# Side-chain chemistry at a minibinder interface with a tetracyclin repressor-like domain

A helical surface of alanine, valine and leucine, bordered by amides and charged groups, posed a double problem: a binder had to cover the nonpolar side chains closely while accommodating their polar neighbours. This surface belonged to the tetracyclin repressor-like C-terminal domain-containing protein of Cellulomonas uda. All structures and binding effects described here were computed predictions, not laboratory measurements.

Target sequence: MTRARLDVASVTAWWRVFLTKPGHVDQLDAIGGPRRAHRLADQIRVVAVNAEGPTAATQLRAAGEALLVSAWLRATRRGAPGGAPTPPVGFDVAVTALAGLYLIDEAFRLIAEGSTRDTS

Starting minibinder: KNKKERKAMKEVLKEMKKQLKDMKKHAKKDKELQYEISIAENEVDQAEDELKKLEKGGDDDDDDINLLLKIMNKLIYKVWSILKKVIKKIFQ

Predicted complex (target, then binder):
Amino acid sequence: MTRARLDVASVTAWWRVFLTKPGHVDQLDAIGGPRRAHRLADQIRVVAVNAEGPTAATQLRAAGEALLVSAWLRATRRGAPGGAPTPPVGFDVAVTALAGLYLIDEAFRLIAEGSTRDTS
Amino acid sequence: KNKKERKAMKEVLKEMKKQLKDMKKHAKKDKELQYEISIAENEVDQAEDELKKLEKGGDDDDDDINLLLKIMNKLIYKVWSILKKVIKKIFQ
Repeated sequence: MTRARLDVASVTAWWRVFLTKPGHVDQLDAIGGPRRAHRLADQIRVVAVNAEGPTAATQLRAAGEALLVSAWLRATRRGAPGGAPTPPVGFDVAVTALAGLYLIDEAFRLIAEGSTRDTS
Repeated sequence: KNKKERKAMKEVLKEMKKQLKDMKKHAKKDKELQYEISIAENEVDQAEDELKKLEKGGDDDDDDINLLLKIMNKLIYKVWSILKKVIKKIFQ
């Protein structure tokens, strides 16, 4: 059986493919998508990093995954389990997913910096 | 004190309300998840009310802002936990 359970990793991978297609990149750019996604990611970072948490990276990853899953649920709200979002979903949903990817990428960047500097 | 932090909390609360609304649609037949989602919605509403009090009073006490930020961070984890349950239900 090769049917993969849909999980956060699968949702993340799907969004990375969707958001890098040339036509989708152009449509995102037309609505200011990267700027909007950076703004949303920054607002979440302000909330997530200021809390007492185990690490900023853990908080940012959790928030980013929540954005990716939420965007996926909005895109697939017709309830087709395991189905890809049906186009056109609206690029406001894609902006939410892009913000999620920005937060996940920042979380991994912080992990890499901590690993190379001081982990004791 | 920080207008940036109040704005960020406002936008995050707005996003969490959207997330909870979407979860509720996907968990219609699961009463336990519906209950958990409703609790989270109430907590988001309470945090939103506290944020509105800070905006109206002009009170920029750092302790009040930091307490609300801590509450919001816990809400992010709670919402994420419910999202994981919803995903499992839909795809199992």

The 92-residue binder met the target through helices 1 and 3. Each step edited the parent sequence, meaning the best design up to that point. Throughout, edited residues belong to the binder and their contact partners to the target.

## Step 1: Glu5Arg, Met9Arg, Asp22Arg and Lys25Glu

These edits redistributed charge along helix 1. Glu5 had hydrogen-bonded to target Asn50, Met9 had grazed Val47, Asp22 had formed salt bridges with Arg74 and Arg77, and Lys25 had lain near Arg77. The combination was expected to weaken binding and was discarded.

The binder shifted, Arg5 lost the hydrogen bond, Arg9 rested on target Val47, and Glu25 scarcely reached Arg77. Arg22 placed positive charge beside target Arg74, so repulsion replacing attraction was a likely contributor.

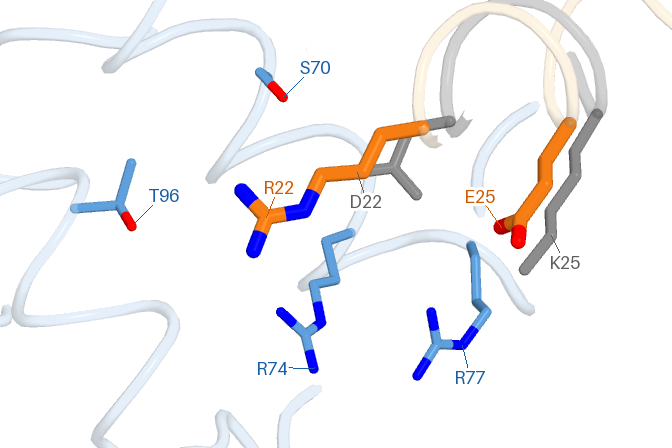
Asp22Arg and Lys25Glu near target Arg74 and Arg77, with old side chains gray, new ones orange and target residues blue. Dashes in these pictures mark polar contacts in a single prediction; some don't hold up in repeat predictions, and the text doesn't count them.

## Step 2: Met23Leu and Phe91Met

Met23 in helix 1 had no stable partner, while Phe91 in the terminal loop lay against target Leu6 and Gly82. Benchmarked against the parent sequence, the variant ranked higher for predicted binding, and both edits were carried forward.

Leu23 brushed target Leu73, and Met91 lay against Arg5 and Leu6. Flexible methionine may have followed this target loop better than a rigid ring, although neither edit was tested alone.

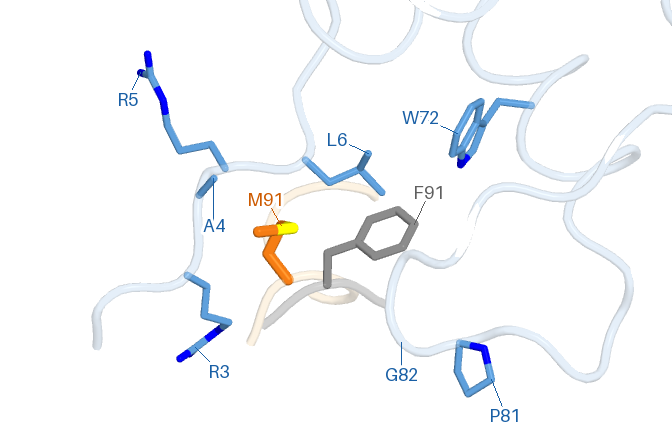
Phe91Met near target Arg5, Leu6 and Gly82.

## Step 3: Ile87Leu

Ile87 in helix 3 touched target Leu6, Asp7 and Val69. With leucine there, the binder was predicted to bind more strongly than the parent sequence, and the edit was kept.

Leu87 retained those partners and added target Val8, although binder Asn73 lost a backbone hydrogen bond to Gln59. Moving the side-chain branch outward probably improved the fit to this largely nonpolar patch, and leucine also generally suits helices better.

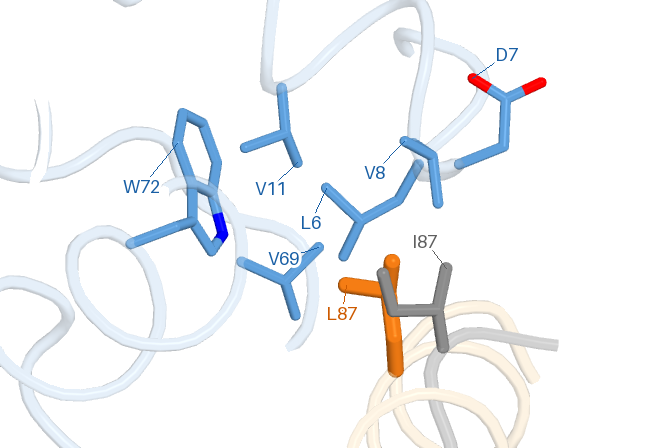
Ile87Leu among target Leu6, Asp7, Val8 and Val69.

## Step 4: Glu11Ser, Glu15Asp, Asn73Leu and Leu87Tyr

In helix 1, Glu11 touched target Gln43 and Glu15 paired with Arg74. In helix 3, Asn73 hydrogen-bonded to the target backbone at Val47 and Ala48, while Leu87 occupied the Val8 patch. The predicted outcome was a large loss of binding, and the edits were dropped.

The binder could not be placed reliably, leaving no contacts to interpret. Crowding by tyrosine and leucine's inability to make side-chain hydrogen bonds were possible causes.

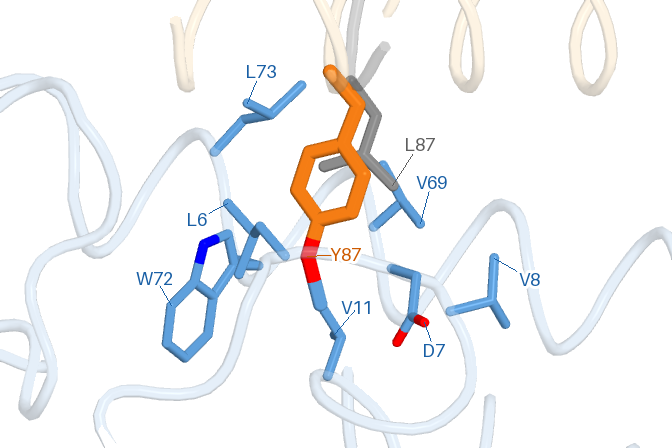
Leu87Tyr with target Leu6, Val8, Val11 and Val69.

## Step 5: Glu11Leu and His26Phe

In helix 1, Glu11 rested on target Gln43, while His26 touched Leu73 and Arg78 and hydrogen-bonded to the Leu73 backbone. These hydrophobic replacements were expected to weaken binding and were not retained.

Leu11 still met target Gln43, and Phe26 lay against Leu73 and Arg77 without the hydrogen bond. A large nonpolar ring may have suited this arginine-rich edge poorly, though its effect was not isolated.

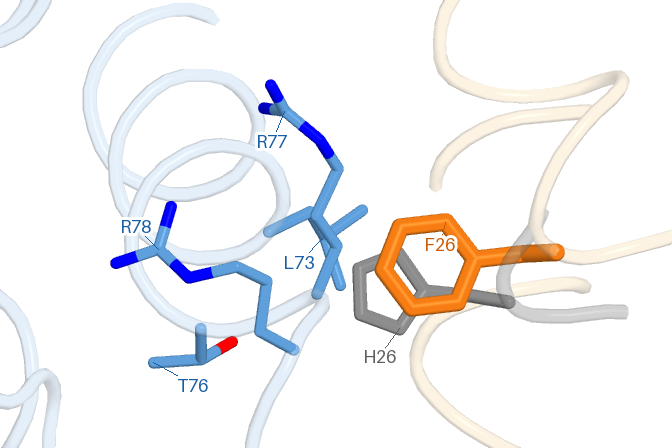
His26Phe near target Leu73, Arg77 and Arg78.

## Step 6: Glu5Tyr and Val12Ile

Early in helix 1, Glu5 grazed target Val46, and Val12 sat against Gln43, Ile44 and Val47. Compared with the parent sequence, the variant ranked far lower for predicted binding and was set aside.

Tyr5 settled on target Val46, Ile12 kept Ile44 and Val47, and further contacts appeared elsewhere. The contacts did not explain the loss, although isoleucine's extra carbon might have strained a close fit.

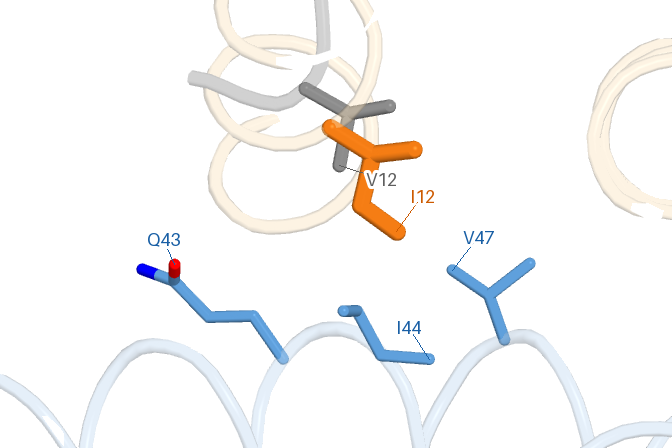
Val12Ile beside target Gln43, Ile44 and Val47.

## Step 7: Glu5Lys, His26Ala, Met72Val and Leu83Ala

A charge reversal at Glu5, near target Val46, accompanied three reductions in size. His26 had engaged target Leu73 and Arg78; in helix 3, Met72 had touched Val47, and Leu83 had covered Ala66, Val69 and Ser70. This binder was predicted to bind more strongly than the parent sequence and replaced it.

Lys5 skimmed target Val46 and Asn50, while Ala26, Val72 and Ala83 retained Leu73, Val47 and Val69, respectively. Binder Asp22 gained a salt bridge to Arg77, and binder Asn73 gained contacts with Val47 and Gln59. Smaller side chains may have let the helices settle better, but no single edit could be credited.

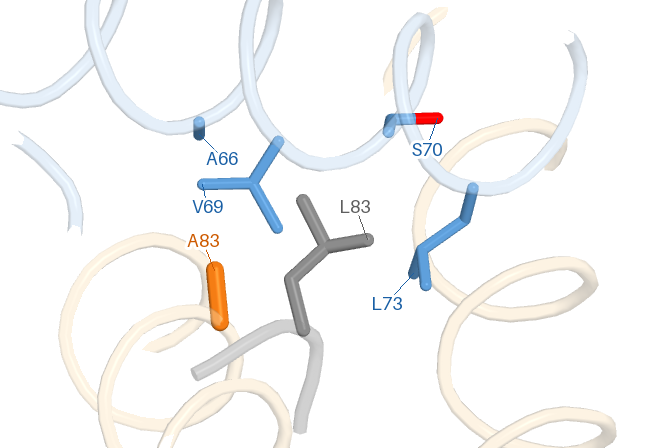
Leu83Ala facing target Ala66, Val69 and Ser70.

## Step 8: Lys7Tyr, Val12Ile, Gln19His and Met91Ile

Along helix 1, Lys7 grazed target Gln43, Val12 met Ile44 and Val47, and Gln19 met Ala66 and Ser70. In the loop, Met91 brushed Ala4 and Leu6. The computed outcome was a large loss of binding, so the parent sequence stood.

Tyr7 stayed peripheral, Ile12 added target Gln43, His19 hydrogen-bonded to Ser70 but left Ala66, and Ile91 rested on Leu6. Val12Ile had now accompanied two large losses, which suggested, without proving, limited room there.

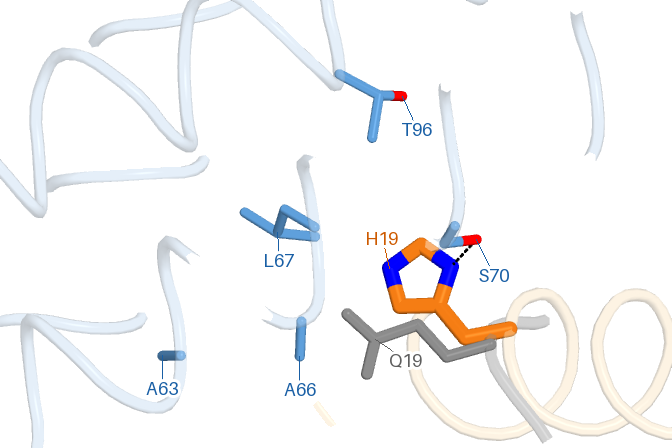
Gln19His near target Ala66, Leu67 and Ser70.

## Step 9: Val79Thr and Gln92Asn

Val79 in helix 3 lightly touched target Ala66, as terminal Gln92 did Arg3 and Ala4. The edits were expected to leave binding about as it was and were not adopted.

Neither new residue held a lasting contact, so the original light touches had probably contributed little.

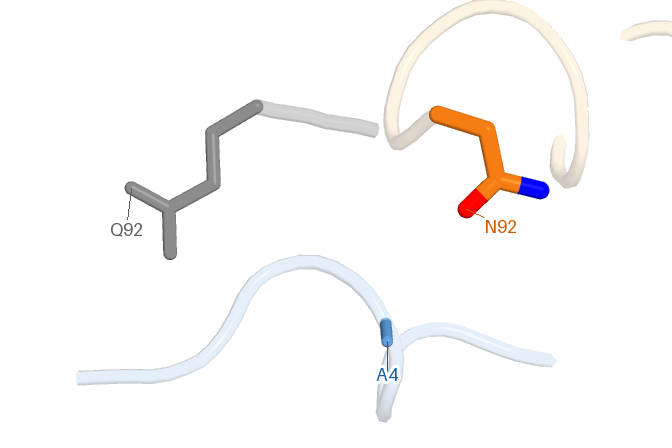
Gln92Asn near target Ala4, with the old binder superimposed on the new pose.

## Step 10: Asn42Lys, Tyr77Ile, Ser81Leu and Ile90Asn

Asn42 in helix 2 and Ser81 in helix 3 lacked stable partners, whereas Tyr77 grazed target Gln59 and Ile90 lay on Leu6. Against the parent sequence, the variant ranked about equally for predicted binding and was not kept.

Lys42 and Leu81 remained unengaged, Ile77 met target Gln59, and Asn90 only brushed Leu73. These positions either mattered little or changed in offsetting ways.

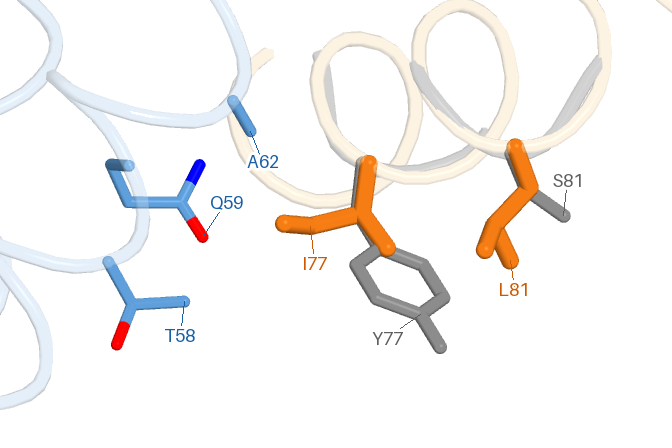
Tyr77Ile and Ser81Leu with target Thr58, Gln59 and Ala62.

## Step 11: Gln92Asn

The terminal glutamine, which skimmed target Arg3 and Ala4, was now shortened alone. This binder was predicted to bind about as strongly as the parent sequence, which was retained.

Asn92 had no stable partner, and binder Trp80 no longer lay against target Glu65. Neither contact appeared important.

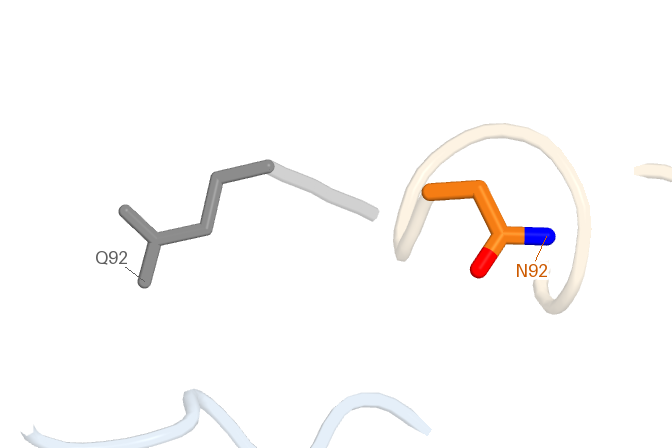
Gln92Asn, with the old binder superimposed on the new pose.

## Step 12: Glu11Val

Glu11 in helix 1 lay against target Gln43. The predicted outcome of substituting valine was no real change in binding, and the edit was left behind.

The valine kept that contact, suggesting that the packing did not need a negative charge.

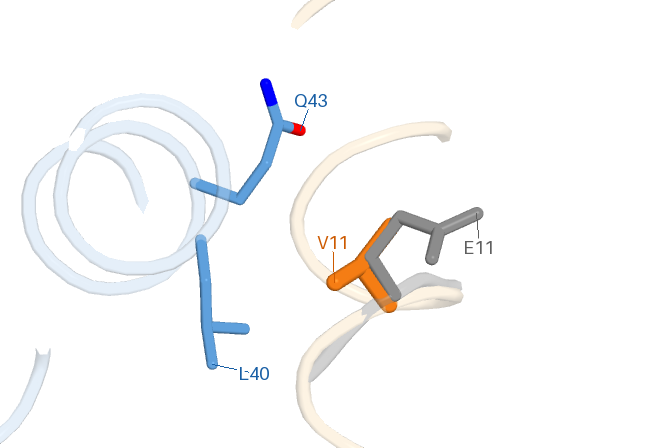
Glu11Val beside target Leu40 and Gln43.

## Step 13: Lys7Phe, Glu15Leu, Tyr77Trp and Leu87Met

Lys7 and Tyr77 grazed target Gln43 and Gln59, respectively, Glu15 touched Leu67, and Leu87 nestled among Leu6, Asp7, Val8, Val11 and Val69. The edits were expected to weaken binding greatly and were rejected.

Phe7 met target Gln43, Leu15 kept Leu67, and Trp77 spread across Thr58, Gln59 and Ala62, but Met87 retained only Leu6 and Val69. Poorer filling of that patch was a plausible cause, as was the removal of binder Glu15.

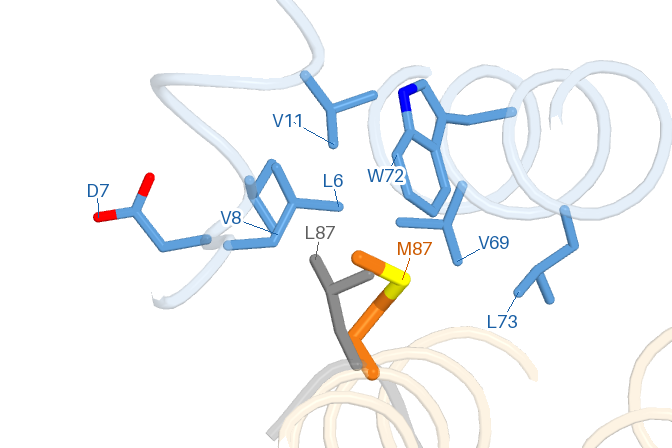
Leu87Met among target Leu6, Val8, Val11 and Val69.

## Step 14: Trp80Ser

Trp80 in helix 3 covered target Ala62 and Glu65 and hydrogen-bonded to the latter. Benchmarked against the parent sequence, the serine variant ranked about equally for predicted binding and was not adopted.

Ser80 hydrogen-bonded to the backbone of target Ala62. Binder Lys84 gained a salt bridge to Glu65, while binder Asp22 lost its bridge to Arg77. The new polar contacts may have compensated for the missing ring.

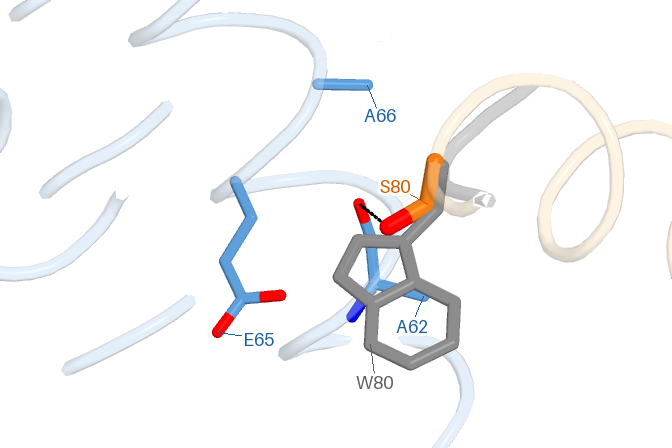
Trp80Ser facing target Ala62, Glu65 and Ala66.

## Step 15: Ala8Leu, Glu15Val, Leu69Gln and Trp80Val

In helix 1, Ala8 sat against target Gln43 and Val46, and Glu15 against Leu67. In helix 3, Leu69 met Val47 and Asn50, and Trp80 met Ala62 and Glu65. This binder was predicted to bind far more weakly than the parent sequence and was discarded.

No dependable arrangement of the complex emerged. Added bulk at binder position 8, or a polar amide facing target Val47, might have disrupted packing, but the cause remained unresolved.

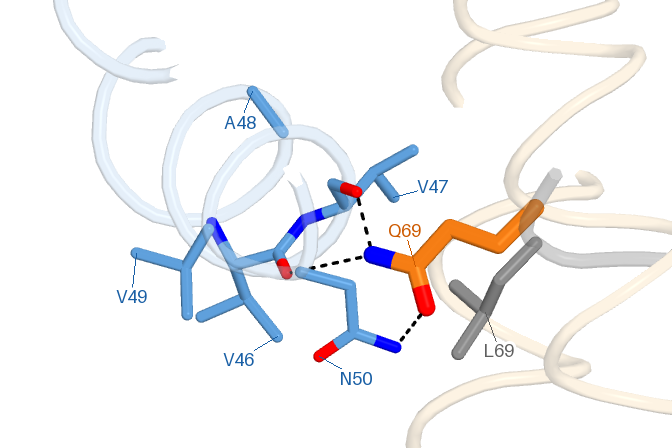
Leu69Gln with target Val46, Val47 and Asn50.

## Step 16: Asn73Arg, Ile76Ala, Ala83Val and Gln92Val

In helix 3, Asn73 hydrogen-bonded to target Val47 and Gln59, Ile76 covered Ala62 and Ala63, and Ala83 touched Val69; terminal Gln92 skimmed Arg3 and Ala4. The computed outcome was no real change in binding, and the parent sequence was retained.

Arg73 preserved the bond to the target Val47 backbone, Ala76 lost contact, Val83 added Ala66, and Val92 reached Leu6. Gains and losses may have cancelled.

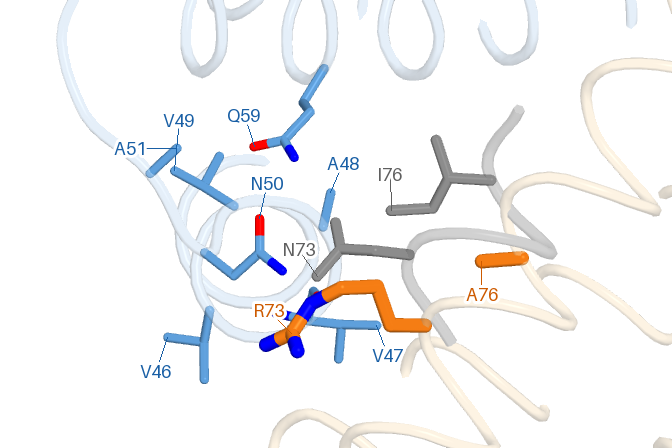
Asn73Arg and Ile76Ala near target Val47, Ala48, Asn50 and Gln59.

## The combined edits and what the predictions favored

The best design emerged from step 7 and carried Glu5Lys, Met23Leu, His26Ala, Met72Val, Leu83Ala, Ile87Leu and Phe91Met. Its predicted binding was far better than that of the starting design, and its interface was modelled with confidence.

Final sequence: KNKKKRKAMKEVLKEMKKQLKDLKKAAKKDKELQYEISIAENEVDQAEDELKKLEKGGDDDDDDINLLLKIVNKLIYKVWSIAKKVLKKIMQ

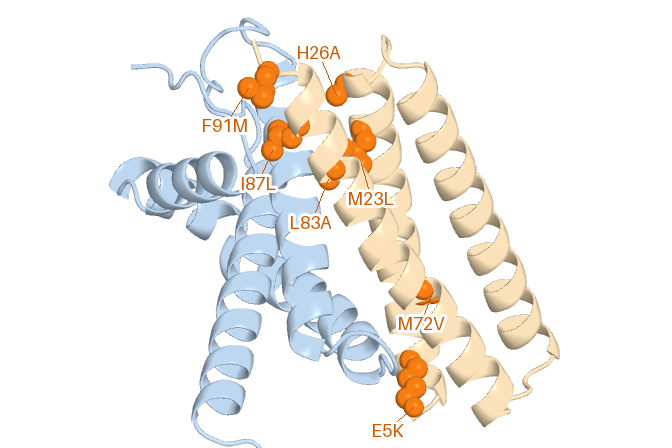
The final complex, with the target pale blue, the binder pale orange and side chains that differ from the start as orange spheres.

The predictions most clearly favored leucine at binder position 87, against target Leu6, Val8, Val11 and Val69. This was the only gain traced to a single edit, and variants carrying tyrosine or methionine there fared much worse. Grouped edits, which gave weaker evidence, favored compact Ala8 and Val12 and nonpolar Leu69 and Val72 around target Gln43 to Val47. They also favored small residues at binder positions 26 and 83, and Leu23 together with Met91.

Among polar residues, the preferred designs kept Asp22 opposite target Arg74 and Arg77, Gln19 beside Ser70, and a hydrogen-bond donor at binder position 73 for the Val47 backbone. Every variant replacing binder Glu15 suffered a large predicted loss, though always alongside other edits, whereas positions 11, 80 and 92 each tolerated a single substitution. Overall, the predictions favored closely fitted aliphatic side chains with a complementary charge at the edge, and tentatively argued against positive charge at binder position 22 or extra bulk at positions 8, 12, 26 and 87.